# Designing an antibody Fv against AcpP

The target is the putative acyl carrier protein AcpP from Magnetospira sp.: MSQETMETEVRHLLAAIIDTDAAALTPEAAINSFPGWDSFAHMNIMMMLNETFQVPIDETTIIRCTSLSGILEMLKT

The starting design, with heavy and light chains each numbered sequentially: VH: EVQLVQSGAEVKKPGSSVKVSCKASGYTFTYYNIHWVRQAPGQGLEWIGYIVPRLGIAKYAQKFQGRVTLTSDKSTSTAYMELSSLRSEDTAVYYCARRDDSNSMLGVWGQGTTVTVSS VL: DIQMTQSPSSLSASVGDRVTITCRASEHIDGYLSWYQQKPGKVPKLLIYNADSLAEGVPSRFSGSGSGTDFTLTISSLQPEDVATYYCQHRESGTRTFGQGTRLEIK

The predicted pose of the binder on its target:
């Protein structure tokens, strides 16, 4: 999967979980500031990242993955 | 072309359950939630909930929590709404809907499924 | 629990009239507000999204405005094909709440 395809997939999946349009998710979109991205949505986002991209769920990843830019940086590594 | 095509009309007795299908085509099914909205005769629109097909998780309006189950089948691009313990006030047209491509509002609607609950 | 109250519940107006329909939220909303048109026997159709943005294919006589608790749909010059029930809808954290509807008739 190319990096461009991965970013597109991530944006669509976040948009579905938050129930927003993918175009509204700027790199600054983040938990507790972007409409709909609350703790409940964040838990579902972490489960999605774990299932789809094998991101472990721990205190480090939960903190790193609190924004779109943070999620995309995590997936590069 | 994006389309949502729903199953046909149902006539049910009180206390039974109904399962309405919504087949999606023309887009990547797992990229969009499917919402369910109903409209009783002569009444307004009432949001029921949505399913996230990628994860198989659903969110429900409080009024329907415990009586409605939303599911999907990724292999057939089909969403389902099952409503149990039917009552006469559940008589309505049931719609499935998806957000527009350019915004988060419900821009694509199925044709509706009439469910009639009568004794 | 946010309630959306539309005003008026119904109205009758002449072709060419300026028509205004309001939607009031029970508290300040920070989410997205939209307007839907439902013609008799048809499925709902999105007219306005994000309070003031016109959906694709919607005639320019339709416009939306407002913020906070008070929102307005305006038809600048009523046409015969605008006979419908109009709904506002608020979206927040995945949940959606419709107003009760405003029935618009000609004459």
């Amino acid at each position: 999967m190319s990096q461009e395809t991965m970013e597109t997939e991530v944006r669509h999946l976040l948009a579905a979980i938050i129930d927003t349009d993918a175009a509204a998710l700027t790199p600054e979109a983040a938990i507790n500031s972007f409409p709909g991205w609350d703790s409940f949505a964040h838990m579902n986002i972490m489960m999605m990242l774990n299932e789809t991209f094998q991101v472990p769920i721990d205190e480090t990843t939960i903190i790193r993955c609190t924004s779109l830019s943070g999620i995309l940086e995590m997936l590069k590594t | 072309e994006v389309q949502l095509v729903q199953s046909g009309a149902e006539v049910k007795k009180p206390g039974s359950s109904v399962k309405v299908s919504c087949k999606a085509s023309g887009y990547t099914f797992t990229y969009y939630n499917i919402h369910w909205v109903r409209q009783a005769p002569g009444q307004g629109l009432e949001w029921i909930g949505y399913i996230v097909p990628r994860l198989g998780i659903a969110k429900y309006a409080q009024k329907f929590q415990g009586r409605v189950t939303l599911t999907s089948d990724k292999s057939t691009s089909t969403a389902y709404m099952e409503l149990s313990s039917l009552r006469s006030e559940d008589t309505a047209v049931y719609y499935c809907a998806r957000r527009d491509d350019s915004n988060s509002m419900l821009g694509v609607w199925g044709q509706g499924t009439t469910v009639t609950v009568s004794s | 629990d946010i309630q959306m109250t539309q005003s008026p519940s119904s109205l009758s107006a002449s072709v060419g009239d300026r028509v205004t329909i309001t939607c009031r939220a029970s508290e300040h909303i920070d989410g997205y507000l939209s307007w839907y048109q439902q013609k008799p026997g048809k499925v709902p159709k999105l007219l306005i999204y994000n309070a003031d943005s016109l959906a694709e294919g919607v005639p320019s006589r339709f416009s939306g405005s407002g913020s906070g608790t008070d929102f307005t749909l305006t038809i600048s010059s009523l046409q015969p094909e605008d006979v419908a029930t109009y709904y506002c809808q608020h979206r927040e954290s995945g949940t959606r709440t419709f107003g009760q509807g405003t029935r618009l008739e000609i004459k």

The structures and binding effects described here may be plausible, but all are computed rather than measured.

## CDR-L3 and CDR-H2

Light Arg91, in CDR-L3, hydrogen-bonds to the backbone of target Asp19. Is the Arg91 to Pro variant predicted to bind better, worse or the same?

Result: Worse. The variant has no reliable modelled pose. Proline cannot donate a hydrogen bond and may also distort the loop.

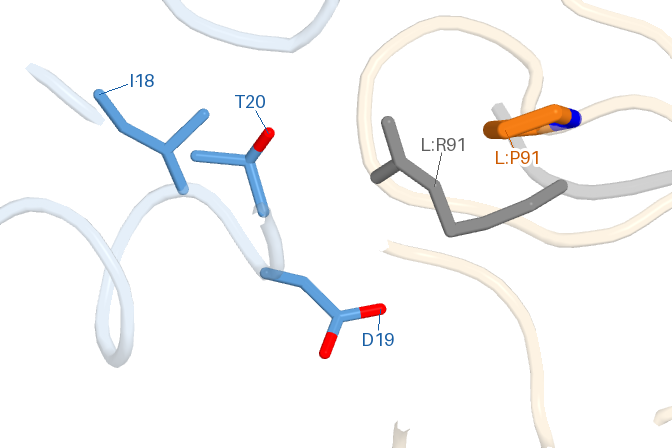
Light Arg91 to Pro near target Ile18, Asp19 and Thr20, with the old side chain gray, the new one orange and target residues blue. Dashes in these pictures mark polar contacts in a single prediction; a bond that most other predictions lack is treated as absent in the text.

Heavy Ile57, in CDR-H2, rests against target Asn44. How is predicted binding affected by Ile57 to Tyr?

Result: Very negatively. No dependable pose emerges, so crowding by the larger ring is only a guess.

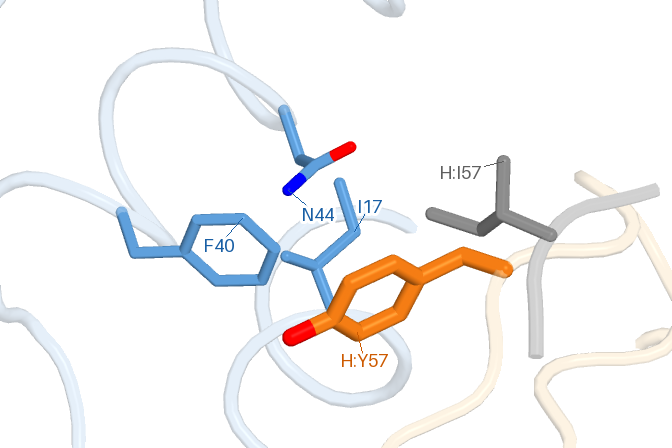
Heavy Ile57 to Tyr, with target Ile17, Phe40 and Asn44.

Heavy Val52, also in CDR-H2, grazes target Ala16. What does Val52 to Ile do to computed affinity?

Result: It raises it, and this variant becomes the working design. Isoleucine lightly touches target Ile17 and Asn44. Its extra carbon probably reaches a little farther into this largely nonpolar patch.

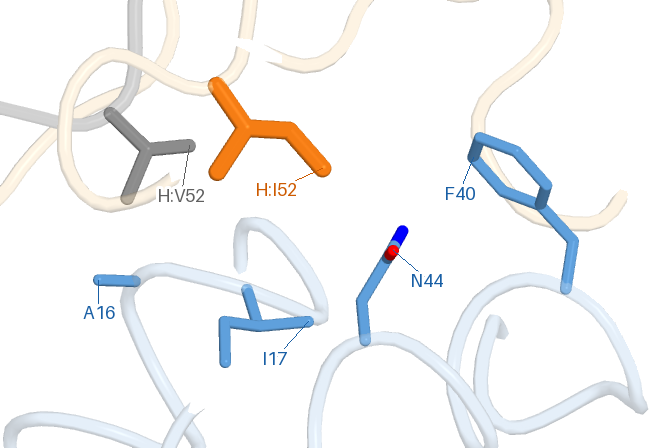
Heavy Val52 to Ile, with target Ala16, Ile17, Phe40 and Asn44.

Light Ser93, in CDR-L3, brushes target Gly36 and Asp38. Is Ser93 to Asp a predicted downgrade from the working design?

Result: No, essentially a lateral move, and it is not kept. Aspartate only skims Gly36, and its charge finds no partner on the target.

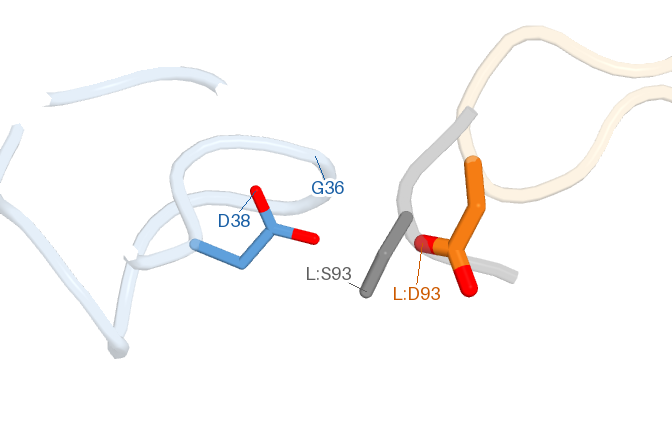
Light Ser93 to Asp, with target Gly36 and Asp38.

## CDR-H3 and its neighbouring loops

Heavy Met105, in CDR-H3, makes no lasting contact with the target. Is the Met105 to Ala variant expected to be a stronger binder?

Result: No, about equivalent, so methionine stays. Alanine makes no lasting contact either. Heavy Asn33 gains a hydrogen bond to target Asp19 and heavy Arg99 settles against target Asp21, without evident benefit.

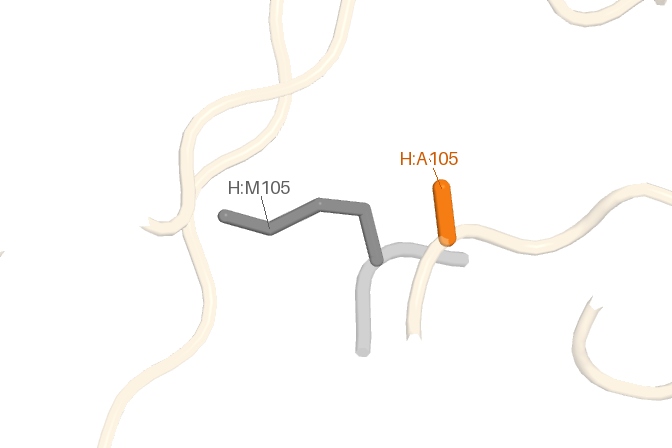
Heavy Met105 to Ala, with no target residue close enough to draw.

In the working design, light Arg91 lies against target Asp19 and hydrogen-bonds to the backbone of both Ile18 and Asp19. Does Arg91 to Leu give the target a stronger predicted partner?

Result: No, a weaker one. Leucine holds no stable contact with the target. Like proline, it lacks the charge and hydrogen-bond donors that this acidic loop seems to need.

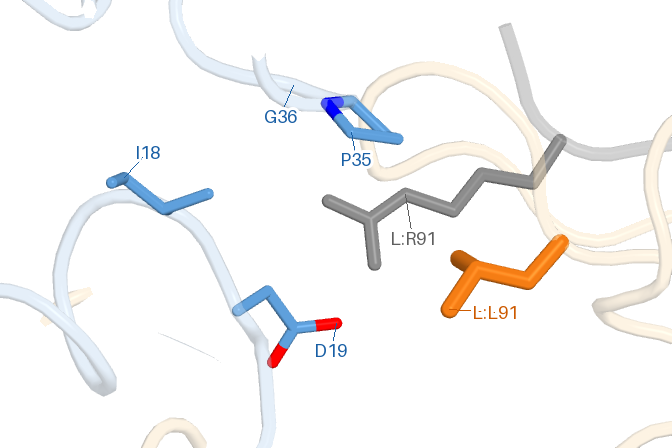
Light Arg91 to Leu, with target Ile18, Asp19, Pro35 and Gly36.

Heavy Tyr50, in CDR-H2, just reaches target Phe40. Is the Tyr50 to Ile variant modelled as better, worse or the same?

Result: Worse. Isoleucine loses touch with the target. So faint a contact hardly explains the drop, and the ring may also support neighbouring binder side chains.

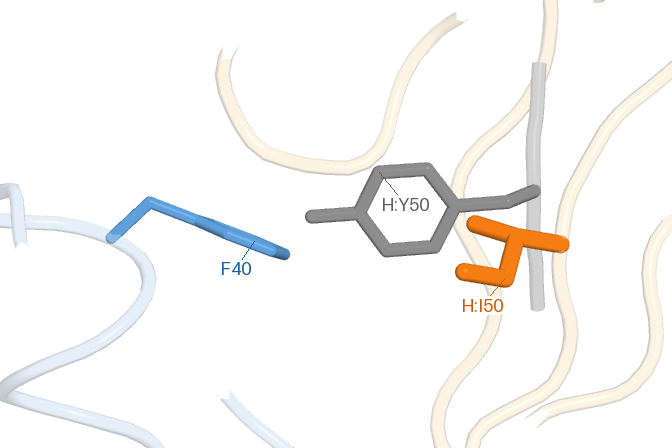
Heavy Tyr50 to Ile, with target Phe40.

Heavy Ser104, in CDR-H3, lightly touches target Asp19 and Thr20. How does computed binding respond to Ser104 to Lys?

Result: Negatively. Lysine lies against Thr20 but forms no salt bridge. Elsewhere, heavy Lys74 pairs with target Glu51, and light Arg91 and Gly94 gain bonds to Asp19. However, heavy His35 and Arg54 lose hydrogen bonds to target Asp19 and Thr52 respectively, and heavy Arg99 loses its packing against Thr20. An unpaired charge at the interface may tip the balance.

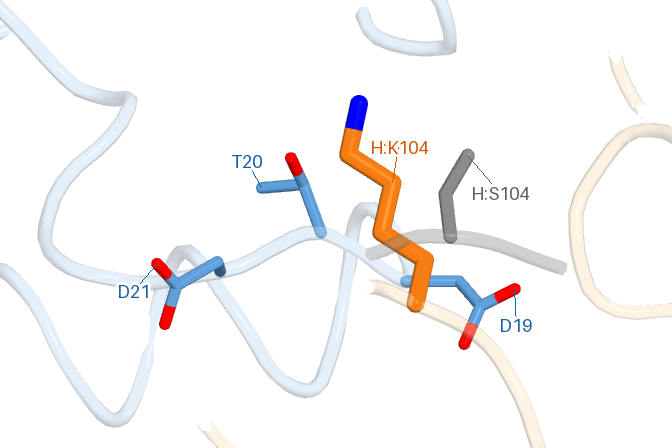
Heavy Ser104 to Lys, with target Asp19, Thr20 and Asp21.

From that same lightly touching serine, what does heavy Ser104 to Leu do to predicted affinity?

Result: It raises it, and the swap is carried forward. Leucine packs against target Thr20 and Asp21. Light Arg91 gains a salt bridge to target Asp19, and the light Gly94 backbone hydrogen-bonds to it. The His35 bond and Arg99 packing again disappear, as does light Tyr32's contact with target Pro35. Lysine produced many of the same shifts, so the advantage probably comes from leucine's uncharged bulk.

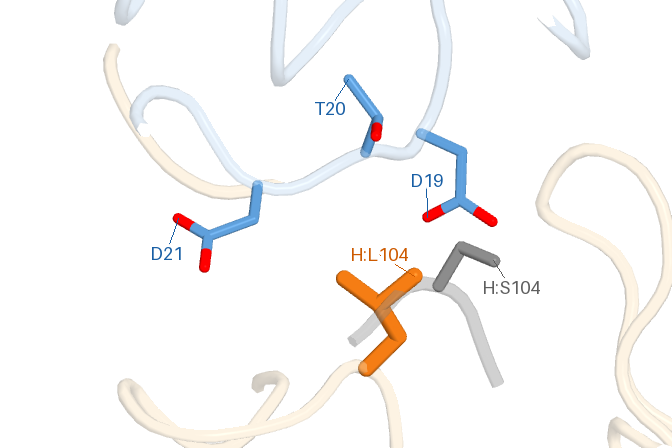
Heavy Ser104 to Leu, with target Asp19, Thr20 and Asp21.

## The target's helical face and acidic loop

Heavy Tyr31, in CDR-H1, lies across target Glu9, His12 and Leu13. Should Tyr31 to Phe be considered a predicted downgrade?

Result: Yes, a downgrade. Phenylalanine touches the same residues, so the contacts leave the loss unexplained. The missing hydroxyl may matter, since it hydrogen-bonded to Glu9 in the starting design.

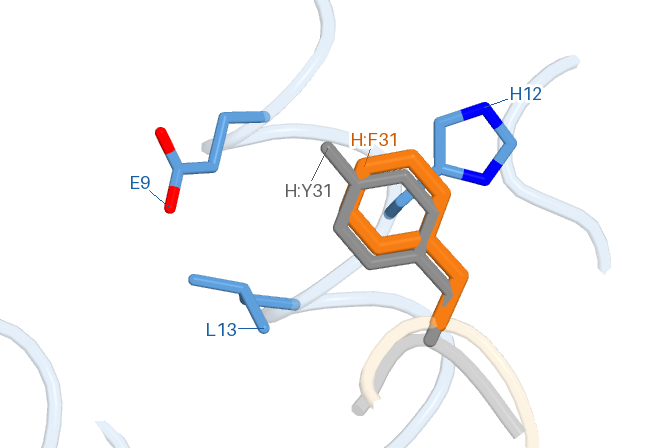
Heavy Tyr31 to Phe, with target Glu9, His12 and Leu13.

Light Arg91 now holds target Asp19 by a salt bridge and a hydrogen bond to its backbone. Is the Arg91 to Lys variant a stronger binder in the predictions?

Result: No, about equivalent, and arginine is retained. Lysine makes both interactions. Set beside proline and leucine, this suggests that a long, positive hydrogen-bond donor is what counts.

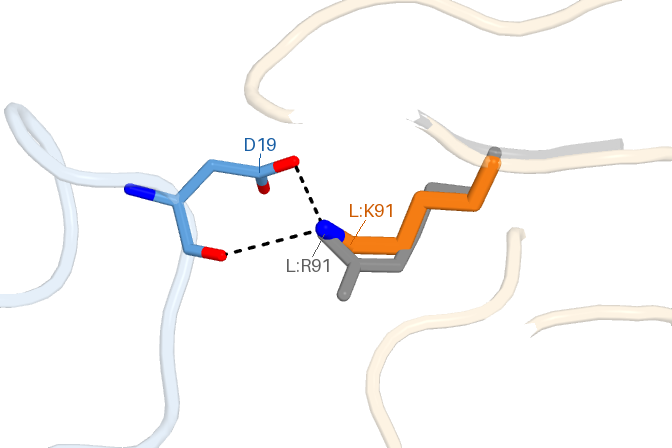
Light Arg91 to Lys, with target Asp19.

Heavy Arg99, in CDR-H3, only skims target Thr20, Asp21 and Ala22. Is Arg99 to Lys expected to give the target a stronger partner?

Result: Yes, a stronger partner, and lysine joins the working design. It forms a salt bridge with Asp21. The charge is unchanged, so the shorter side chain probably places it better.

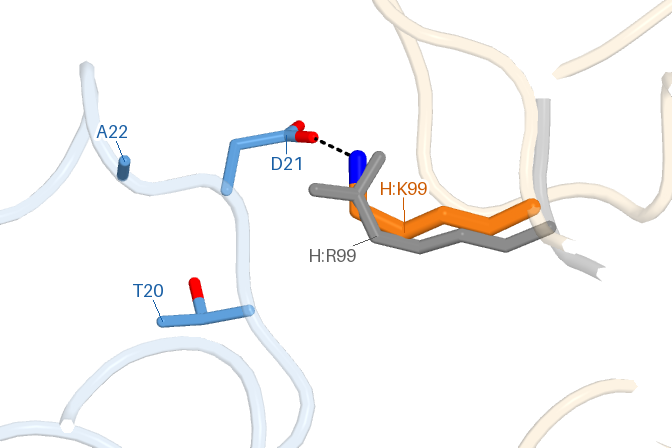
Heavy Arg99 to Lys, with target Thr20, Asp21 and Ala22.

Heavy Ile52 now sits against target Ile17. Is the Ile52 to Phe variant predicted to be better, worse or the same?

Result: Worse. The ring covers target Leu13, Ala16 and Ile17, and heavy Lys99 gains a hydrogen bond to the target Thr20 backbone. But heavy Asn33 loses its packing against Ala16, and heavy Leu55 trades Ile17 and Asn44 for target Glu51. Phenylalanine seems large enough to displace its neighbours.

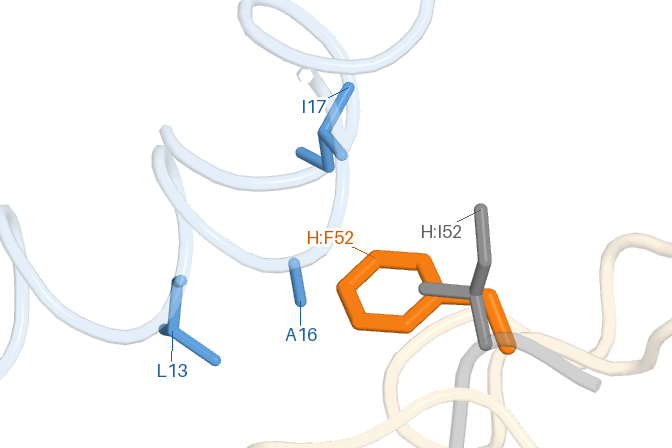
Heavy Ile52 to Phe, with target Leu13, Ala16 and Ile17.

Heavy Tyr31 still spans target Glu9, His12 and Leu13. How is modelled binding affected by Tyr31 to Ala?

Result: Very negatively. Alanine only grazes His12, and the pose shifts. Heavy Leu55 leaves target Asn44 and Met47 for Leu13, while heavy Ile52 and Ile57 pick up target Ala16 and Asn44 respectively. The ring probably anchors the binder on this helix.

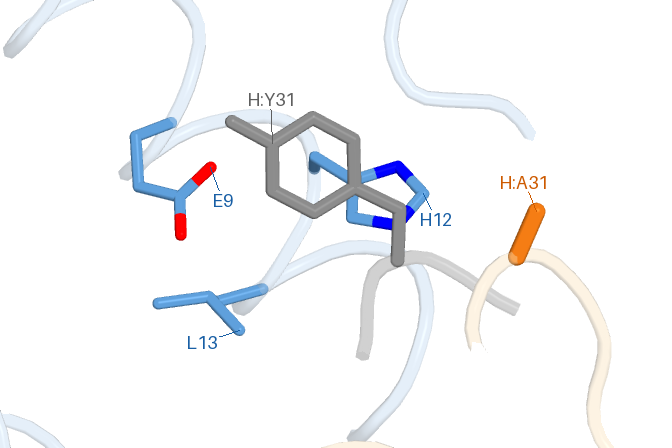
Heavy Tyr31 to Ala, with target Glu9, His12 and Leu13.

Light Ser93 now makes only faint contact with target Asp19. What does Ser93 to Val do to expected affinity?

Result: It raises it, and the swap is kept. Valine packs against target Gly36, whose exposed backbone plausibly suits a small nonpolar group better than serine or aspartate. Heavy Tyr50 and Ile52 gain packing against target Asp19 and Ala16 respectively, although heavy Tyr31 loses target Leu13 and light Arg91 loses its salt bridge.

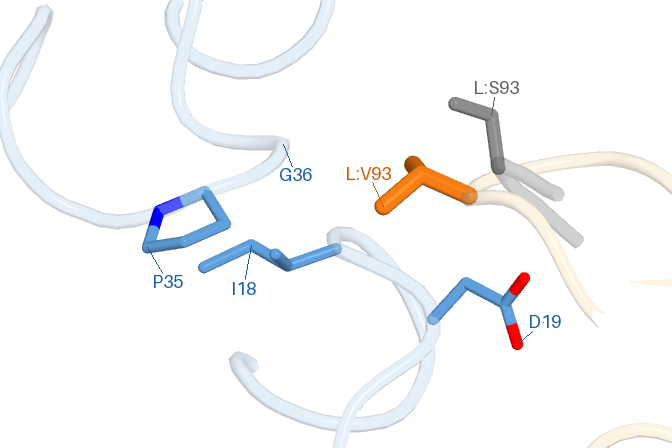
Light Ser93 to Val, with target Ile18, Asp19, Pro35 and Gly36.

Heavy Asn33, in CDR-H1, touches target Ala16 and hydrogen-bonds to its backbone. Does Asn33 to Leu count as a predicted downgrade?

Result: Yes, a large one. Leucine still touches Ala16 but cannot form the hydrogen bond, which is probably the main cost. Heavy Tyr50 and Ile52 also lose their packing. Contacts gained by heavy Tyr31 and Ile57 and a restored light Arg91 salt bridge do not compensate.

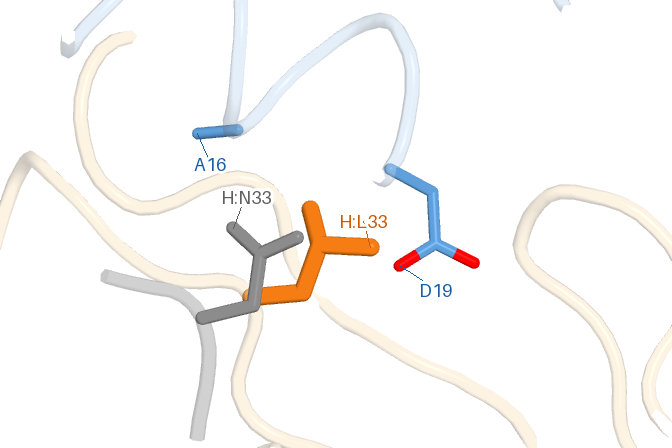
Heavy Asn33 to Leu, with target Ala16 and Asp19.

## The whole interface

The best design combines heavy Val52 to Ile, Arg99 to Lys and Ser104 to Leu with light Ser93 to Val. It is predicted to bind far better than the starting design, with a confidently modelled interface.

Its sequence is: VH: EVQLVQSGAEVKKPGSSVKVSCKASGYTFTYYNIHWVRQAPGQGLEWIGYIIPRLGIAKYAQKFQGRVTLTSDKSTSTAYMELSSLRSEDTAVYYCARKDDSNLMLGVWGQGTTVTVSS VL: DIQMTQSPSSLSASVGDRVTITCRASEHIDGYLSWYQQKPGKVPKLLIYNADSLAEGVPSRFSGSGSGTDFTLTISSLQPEDVATYYCQHREVGTRTFGQGTRLEIK

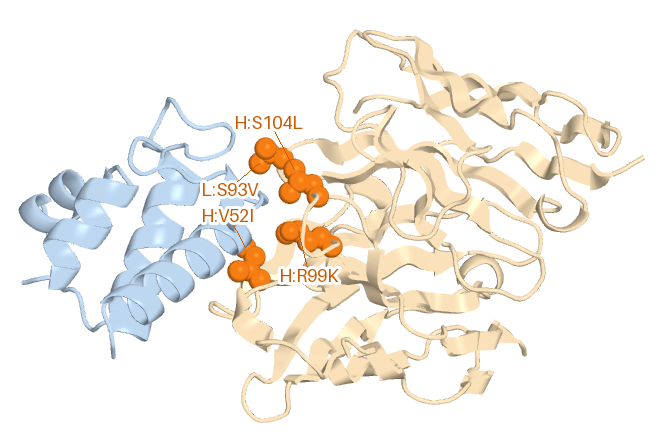
The final complex, with the target pale blue, the binder pale orange and side chains that differ from the start as orange spheres.

On the target's helical face, the predictions favor tyrosine at heavy 31 against Glu9 and His12, a hydrogen-bond donor such as asparagine at heavy 33 for the Ala16 backbone, and a medium aliphatic side chain at heavy 52 against Ala16 and Ile17. Heavy Arg54 and Leu55, never swapped, together cover target Leu13, Ile17, Asn44, Met47 and Met48, while heavy framework Lys74 pairs with target Glu51.

At the acidic loop, they favor well-placed positive groups: arginine or lysine at light 91 for target Asp19, and lysine at heavy 99 for target Asp21. Light Arg96, the light Gly94 backbone and heavy Tyr50 also engage Asp19. Nonpolar packing is favored alongside, with leucine at heavy 104 against target Thr20 and Asp21, and valine at light 93 against target Gly36.

The predictions argue against aromatic rings at heavy 52 or 57, lysine at heavy 104, trimming heavy Tyr31 or Tyr50, and nonpolar replacements for heavy Asn33 or light Arg91.